Tuning a minibinder against a Clostridium HI0074 protein

The starting design is an 80-residue minibinder whose two helices and connecting loop lie across a largely helical target, a Clostridium nucleotidyltransferase substrate binding protein of the HI0074 family.

Target sequence: MNSLNNERLKYISISMQDVIKDLDEIISIYDSQPIVIQKHLEQSFRTSFLQYKELLGNYMSQCLKILAISVNKITYADAIELCIKEEFLPKNEIVLYKTLSKFRNDTAHVYKKPPFKVLIEFYKEHRDFLINIIKTINSVIKKG

Starting binder: QKDKESREERRDYRREYLKLARELLASLYVRRLKYFEFKAEPGFDGDFDDGDGDDYFEKMVEEMEKEYEEFEEDFEKAFQ

The predicted pose of the binder on its target:
Amino acid sequence: MNSLNNERLKYISISMQDVIKDLDEIISIYDSQPIVIQKHLEQSFRTSFLQYKELLGNYMSQCLKILAISVNKITYADAIELCIKEEFLPKNEIVLYKTLSKFRNDTAHVYKKPPFKVLIEFYKEHRDFLINIIKTINSVIKKG
Amino acid sequence: QKDKESREERRDYRREYLKLARELLASLYVRRLKYFEFKAEPGFDGDFDDGDGDDYFEKMVEEMEKEYEEFEEDFEKAFQ
Repeated sequence: MNSLNNERLKYISISMQDVIKDLDEIISIYDSQPIVIQKHLEQSFRTSFLQYKELLGNYMSQCLKILAISVNKITYADAIELCIKEEFLPKNEIVLYKTLSKFRNDTAHVYKKPPFKVLIEFYKEHRDFLINIIKTINSVIKKG
Repeated sequence: QKDKESREERRDYRREYLKLARELLASLYVRRLKYFEFKAEPGFDGDFDDGDGDDYFEKMVEEMEKEYEEFEEDFEKAFQ
């Protein structure tokens, strides 16, 4: 049966919204801080951006359960394509999903994180794309 | 004196801005701890990051704690 875990999906959606708020707030206060504090804000930005990706992965895991697919049998990028096909994700701009997937691959290990400049430029240009994902998640919750 | 008053005003603004950073980073730290509690709930299946190693989340928590402790030290120095 495709019973959705609405509590987990709501937590995921709220947490992704909180990440967007946090990224916006880091950007808004960054220039007013001394350099040593700016470096902490940069690290926090990178960590929060990665948490958005992890929450997206958590969401897709829940969607895959509805489809009876194990996360072990599908890659992050292939899960995105399937979730777009099944309308669990908005189907806009496949190149943005590909870029987002690449960030995860570079930072899934403790040893390497994407540069702050790469992440902040992507975020500033594609904030609406990230918000559209959250809106789609909220629509899925409402239907379930 | 004028110069003294101006330095105190700049110090007050600097401290005000530093408090904004501290409030934000403390809030993020708490929210990230709650995220790990969510991930540890019984019945929560793995996700795509679980395939990278058994100690991945353990290392992320340790890194997060170290980063926050380093921030608090730098904050106290800058707040002087």

The binder's first helix sets leucines against target Ile26, Ile29, Ile37 and Leu41. Its loop rests Phe48 on a hydrophobic patch around target Met60, Val71 and Tyr76, and its second helix reaches target His40. All structures and binding effects here come from a computer model's assessment of the interface, and none is measured.

Each candidate is compared with the parent, the best design so far. Mutated residues belong to the binder, and the partners they touch belong to the target.

What follows from Lys39→Asn, Phe48→Tyr, Tyr56→Phe and Ala78→Glu? In the loop, Lys39 grazes Asn58 and Phe48 covers the hydrophobic patch. In the second helix, Tyr56 hydrogen-bonds to Glu54 and Ala78 has no steady partner.

Prediction: The candidate scores above the parent and replaces it. The binder shifts, with Tyr48 now hydrogen-bonding to Glu54 and binder Phe44 occupying the patch. Phe56 meets Leu50, Arg104 and Ala108, Asn39 bonds to Arg8 and Tyr11, and Glu78 lies against Pro34, Val36 and Ile37. The rearrangement may match the aromatic rings better to polar and nonpolar surfaces, though no single mutation can be credited.

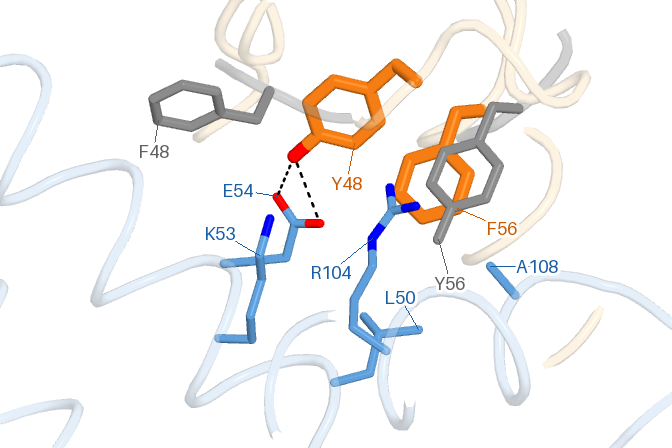
Phe48→Tyr and Tyr56→Phe near target Leu50, Glu54 and Arg104, with the old binder overlaid on the new pose, old side chains gray, new ones orange and target residues blue. Throughout, dashed lines are the polar contacts of just the one model drawn; some don't hold up in repeat predictions, and the text doesn't count them.

How do Asp45→Asn, Met60→Ala, Glu67→Lys and Phe71→Tyr fare? Loop residue Asp45 pairs backbones with Ile74. Along the second helix, Met60 touches Leu50, Glu67 hydrogen-bonds to His40, and Phe71 rests on Ile37 and His40.

Prediction: The predicted loss is large, and the binder has no reliable placement. Shortening Met60 and changing two partners of target His40 may loosen the second helix's hold.

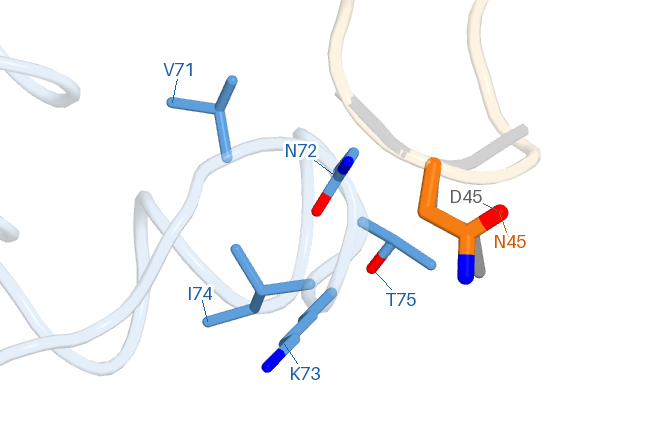
Asp45→Asn beside target Lys73, Ile74 and Thr75.

What about Leu24→Tyr, Arg31→Asp, Gly51→His and Asp52→Thr? On the first helix, Leu24 contacts Glu25 and Ile26, and Arg31 forms a salt bridge with Asp22. In the loop, Asp52 pairs with Arg104, while Gly51 lacks a lasting contact.

Prediction: This candidate scores far below the parent, with no convincing arrangement of the complex. Neither salt bridge can survive these changes, and Asp31 would probably repel target Asp22.

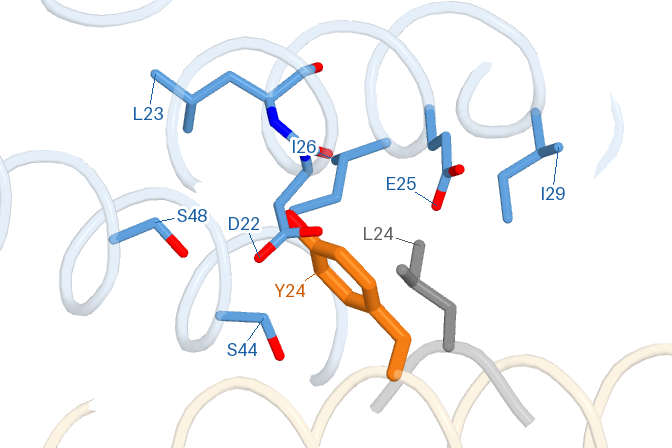
Leu24→Tyr among target Glu25, Ile26 and Ile29.

Where do Leu28→Ile, Phe36→Leu, Asp50→Gly and Phe71→Arg lead? First-helix residues Leu28 and Phe36 touch Asp22 and Leu50 respectively, loop residue Asp50 has no regular partner, and Phe71 covers Ile37 and His40.

Prediction: They are predicted to be severely damaging, and the binding position becomes uncertain. A charged arginine plausibly suits target Ile37 less well than a nonpolar ring does.

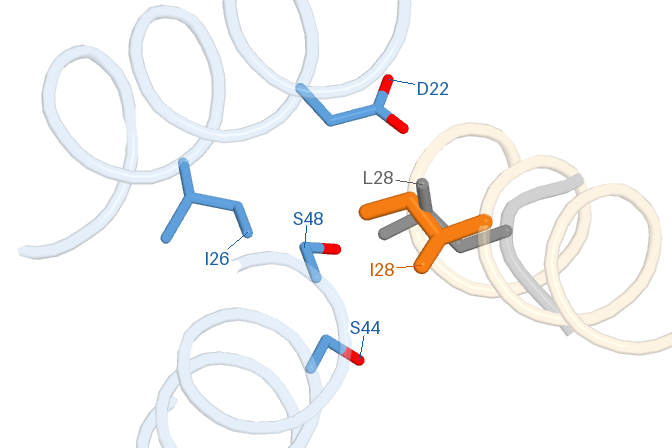
Leu28→Ile near target Asp22 and Ile26.

What is the effect of Phe44→Leu, Asp52→Arg, Glu67→Ala and Phe71→Val? Phe44 fills the hydrophobic patch, Asp52 pairs with Arg104, and Glu67 and Phe71 both engage His40.

Prediction: A large loss is predicted, without a dependable bound structure. Smaller side chains probably weaken two separate packing sites, while Arg52 could repel target Arg104.

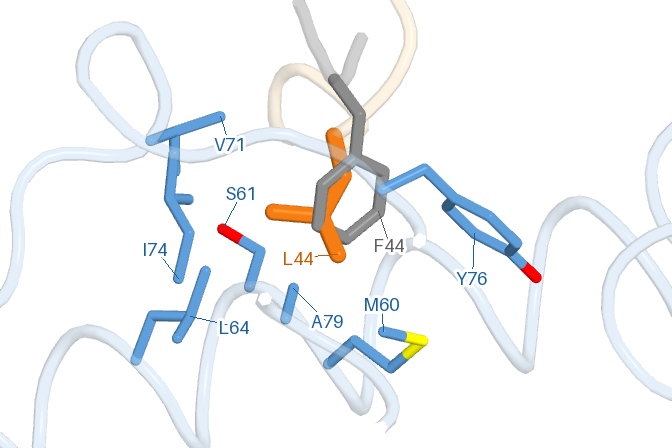
Phe44→Leu amid target Met60, Val71 and Tyr76.

How does the design respond to Ser27→Lys, Asp45→Glu, Gly53→Ala and Glu63→Asp? Asp45 holds Ile74 through its backbone, and the other three are helical residues without steady target contacts.

Prediction: The combination is predicted to be advantageous and becomes the parent. Lys27 forms a salt bridge with Glu25, despite lying near target Lys21. Glu45 keeps the backbone bond and touches Thr75, while Ala53 and Asp63 remain unengaged. The added charge pair may help, as may alanine's greater tendency than glycine to form a helix.

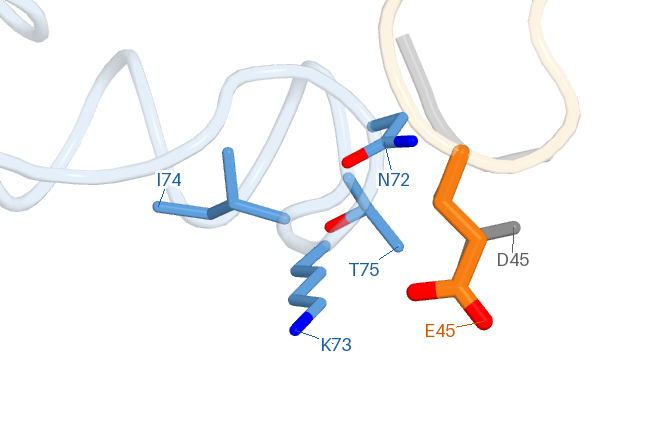
Asp45→Glu beside target Lys73, Ile74 and Thr75.

What happens with Arg14→His, Leu24→Gln, Phe56→Leu and Glu70→Thr? Leu24 lies against Glu25, Ile26 and Ile29, and Phe56 against Leu50, Arg104 and Ala108. Elsewhere on the helices, Glu70 brushes His40 and Arg14 has no steady partner.

Prediction: These mutations are predicted to impair binding greatly, leaving the binder's placement unresolved. A polar glutamine among the target's isoleucines and the loss of the Phe56 ring are both plausible causes.

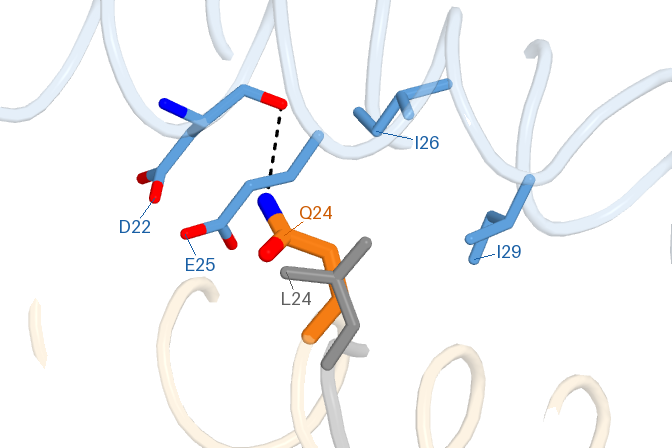
Leu24→Gln facing target Glu25, Ile26 and Ile29.

How do Asn39→Phe, Glu41→Asp, Phe71→Ile and Phe75→Val compare? In the loop, Asn39 bonds to Arg8 and Tyr11, and Glu41 to Arg8 and Asn58. Phe71 rests on Ile37 and His40, and nearby Phe75 skims Ile37.

Prediction: The candidate falls far below the parent. Phe39 meets Leu55 and Asn58, Asp41 pairs with Arg104 but approaches the like-charged Glu54, and Ile71 keeps only His40. Giving up the polar links to target Arg8 likely contributes.

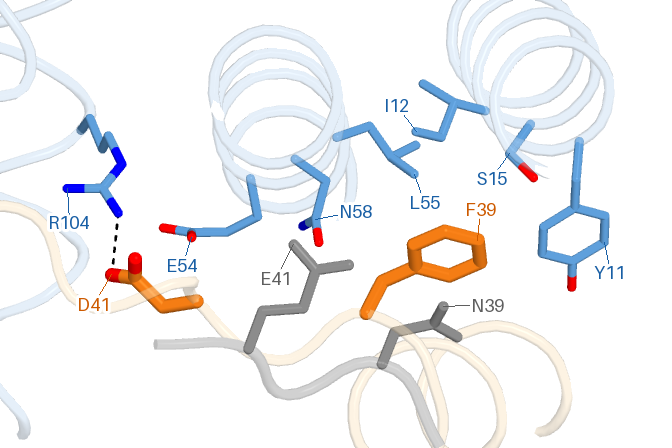
Asn39→Phe and Glu41→Asp with target Glu54, Leu55, Asn58 and Arg104.

What comes of Leu20→Arg, Ala21→Leu, Phe71→Ile and Glu78→Lys? On the first helix, Leu20 grazes Ile29 and Ala21 sits against Gln33. Phe71 and Glu78 both touch Ile37 and its neighbors.

Prediction: There is a steep predicted loss, and no trustworthy complex emerges. Extra bulk at binder position 21 may crowd this end of the interface while the second helix loses packing.

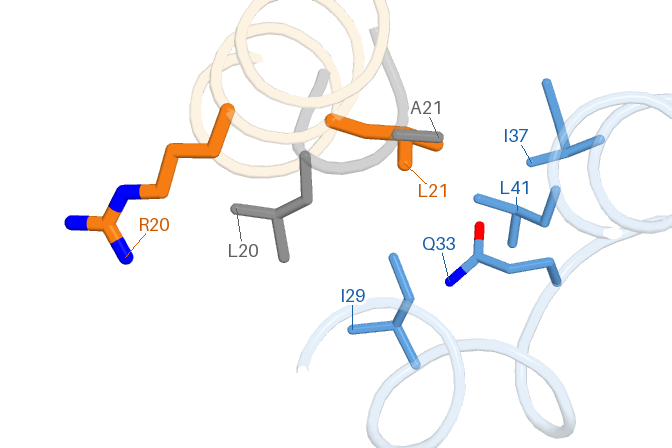
Ala21→Leu and Leu20→Arg near target Ile29, Gln33 and Ile37.

What do Leu25→Gln, Arg31→Tyr, Asp74→Lys and Glu78→Asp do? On the first helix, Leu25 touches Leu41 and Arg31 pairs with Asp22. On the second, Asp74 hydrogen-bonds to His40 and Glu78 spans Pro34, Val36 and Ile37.

Prediction: Modelled binding suffers badly, with no clear position for the binder. The likely cost is the simultaneous disturbance of nonpolar packing, a salt bridge and a hydrogen bond.

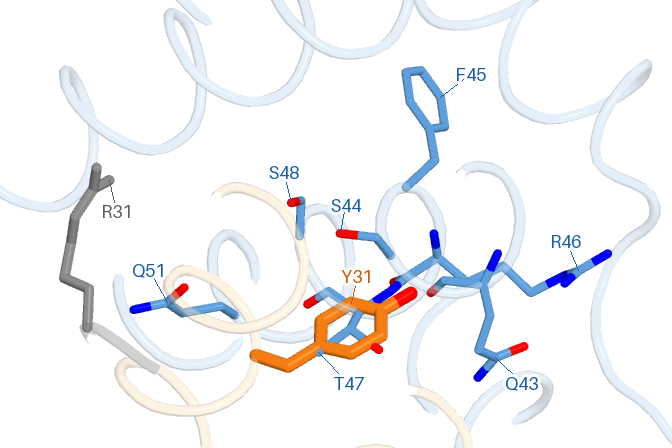
Arg31→Tyr, overlaid on the parent's pose, with target Ser44, Thr47 and Gln51.

How might Arg31→Glu, Pro42→Arg, Asp47→Pro and Asp49→Tyr score? Arg31 pairs with Asp22. In the loop, Pro42 brushes Val71, Asp47 bridges to Lys53 and Arg104, and Asp49 hydrogen-bonds to His109.

Prediction: They score below the parent. The binder shifts, bringing Pro47 onto the hydrophobic patch and leaving Tyr49 just within reach of Arg104. Glu31 lies near Asp22 and Arg42 near Arg8, so repulsion probably compounds the lost salt bridges.

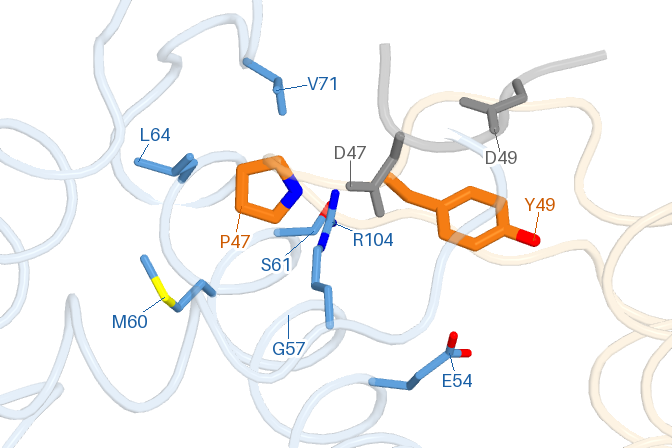
Asp47→Pro and Asp49→Tyr with target Met60, Leu64 and Arg104, the old binder overlaid on the new pose.

What results from Arg32→Gln, Pro42→Asn, Phe44→Glu and Asp47→Gly? First-helix Arg32 hydrogen-bonds to Ser44 and Ser48, Pro42 skims Val71, Phe44 fills the patch, and Asp47 pairs with Lys53 and Arg104.

Prediction: The set is predicted to be damaging. Gln32 keeps contact with Thr47 and Ser48 but loses Ser44, and the three new loop residues have no steady partners. In the shifted complex, binder Tyr48 reaches target Leu64 and Val71, perhaps partly replacing the missing ring.

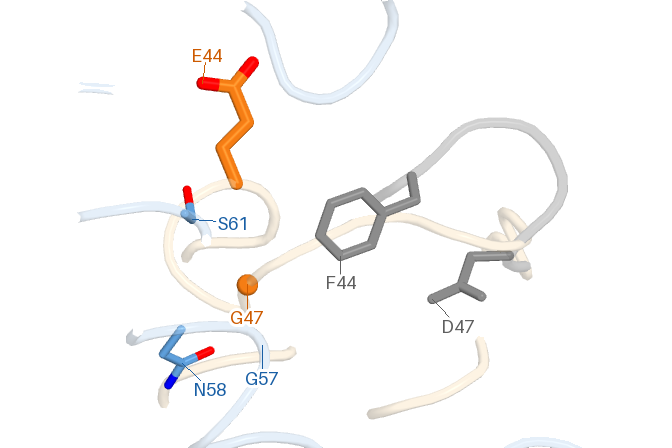
Phe44→Glu and Asp47→Gly near target Gly57, Asn58 and Ser61, the old binder overlaid on the new pose.

Where do Phe44→His, Asp47→Ser, Glu70→Lys and Phe71→Val leave the design? Phe44 covers the patch and Asp47 engages Lys53 and Arg104. Glu70 grazes His40, while Phe71 contacts both His40 and Ile37.

Prediction: It scores far below the parent and cannot be placed with confidence. A more polar ring at the patch, lost charge pairing and less bulk near target Ile37 may all contribute.

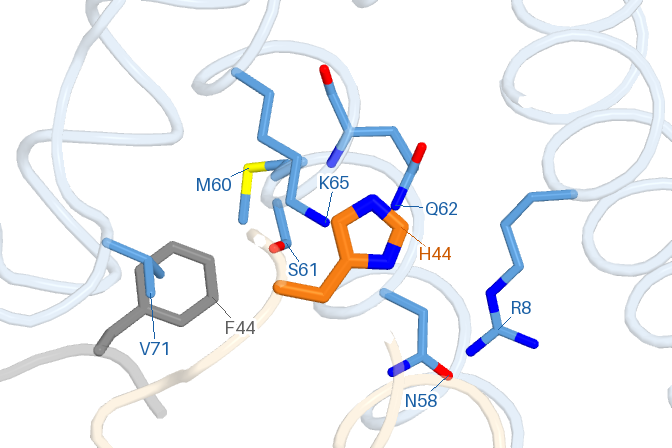
Phe44→His, overlaid on the parent's pose, with target Met60, Ser61 and Val71.

What is expected of Pro42→Met, Tyr48→Gln, Glu67→Leu and Glu78→Val? Pro42 brushes Val71, Tyr48 bonds to Glu54 and leans on Arg104, Glu67 engages His40 and Gln43, and Glu78 spans Pro34, Val36 and Ile37.

Prediction: The result is a large predicted loss. Met42 and Gln48 find no steady partners, Leu67 retains only Gln43, and Val78 only Ile37. Binder Arg32 also leaves target Ser44 for Asp22 and Gln51. The lost hydrogen bonds and packing apparently outweigh these new contacts.

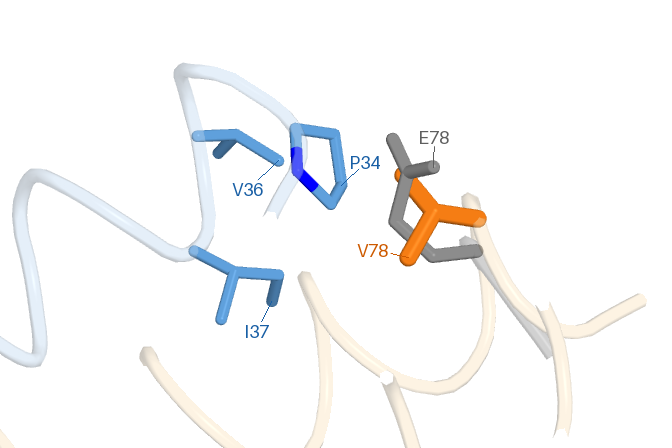
Glu78→Val beside target Pro34, Val36 and Ile37.

How do Tyr17→Asp, Tyr35→Phe, Phe44→Leu and Glu70→Ser perform? On the first helix, Tyr17 contacts Ser32 and Gln33, and Tyr35 lies on Gln51, Glu54 and Leu55 while bonding to Asn58. Phe44 fills the patch and Glu70 skims His40.

Prediction: Together they are predicted to impair binding. Asp17 keeps only the backbone bond to Gln33, Phe35 packs as before but lacks the hydroxyl for Asn58, and Ser70 still grazes His40. Leu44 reaches just Val71 and Tyr76, suggesting that leucine is too small to cover the patch.

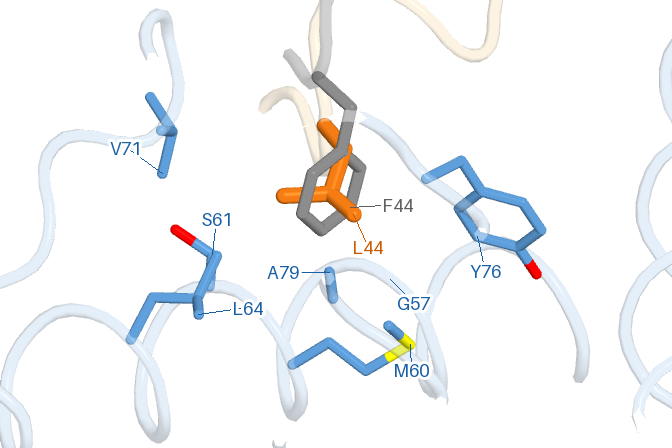
Phe44→Leu with target Met60, Val71 and Tyr76.

What changes with Glu41→Ala, Phe44→Pro, Asp47→Ser and Tyr48→Phe, all in the loop? Glu41 engages Arg8 and Asn58, Phe44 the patch, Asp47 both Lys53 and Arg104, and Tyr48 both Glu54 and Arg104.

Prediction: Computed binding drops sharply. The binder shifts so that Phe48 takes the patch and Pro44 meets Arg8, while Ala41 disengages and Ser47 makes only glancing contacts. Refilling the patch seems insufficient when the surrounding polar links are gone.

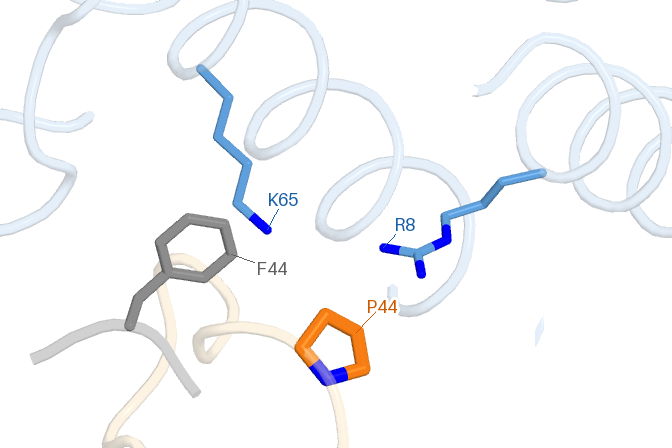
Phe44→Pro near target Arg8 and Lys65, the old binder overlaid on the new pose.

The best design overall is the sixth candidate, which scores above the start and has a confidently predicted interface. It carries Lys39→Asn, Phe48→Tyr, Tyr56→Phe and Ala78→Glu, together with Ser27→Lys, Asp45→Glu, Gly53→Ala and Glu63→Asp.

Final binder: QKDKESREERRDYRREYLKLARELLAKLYVRRLKYFEFNAEPGFEGDYDDGDADDFFEKMVEDMEKEYEEFEEDFEKEFQ

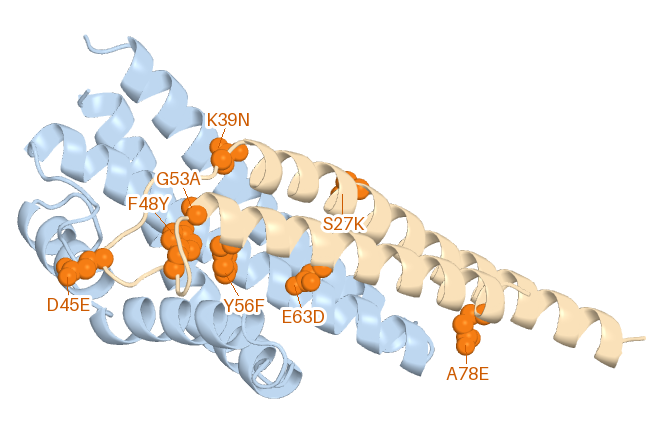
The final complex, with the target pale blue, the binder pale orange and side chains that differ from the start as orange spheres.

Because mutations come in groups, the preferences of individual positions are inferences. On the binder's first helix, the predictions favor leucines at 24, 25 and 28 against the surface around target Ile26 and Leu41, and positive charges at 27 and 31 facing target Glu25 and Asp22. Binder Arg32 and Tyr35 add hydrogen bonds.

In the loop, they favor a large nonpolar ring at 44 for the hydrophobic patch, hydrogen-bonding side chains at 39 and 48, and acids at 41 and 47 for target Arg8, Lys53 and Arg104. On the second helix, they favor Phe56 and Met60 against target Leu50, and Phe71 with acids at 67, 74 and 78 along the target stretch from Pro34 to Gln43.

The predictions argue against placing an acid opposite target Asp22, making the packing leucines polar, or stripping away the loop's salt bridges. They also favor keeping binder Phe44 and Phe71, since every candidate that replaces either scores below its parent.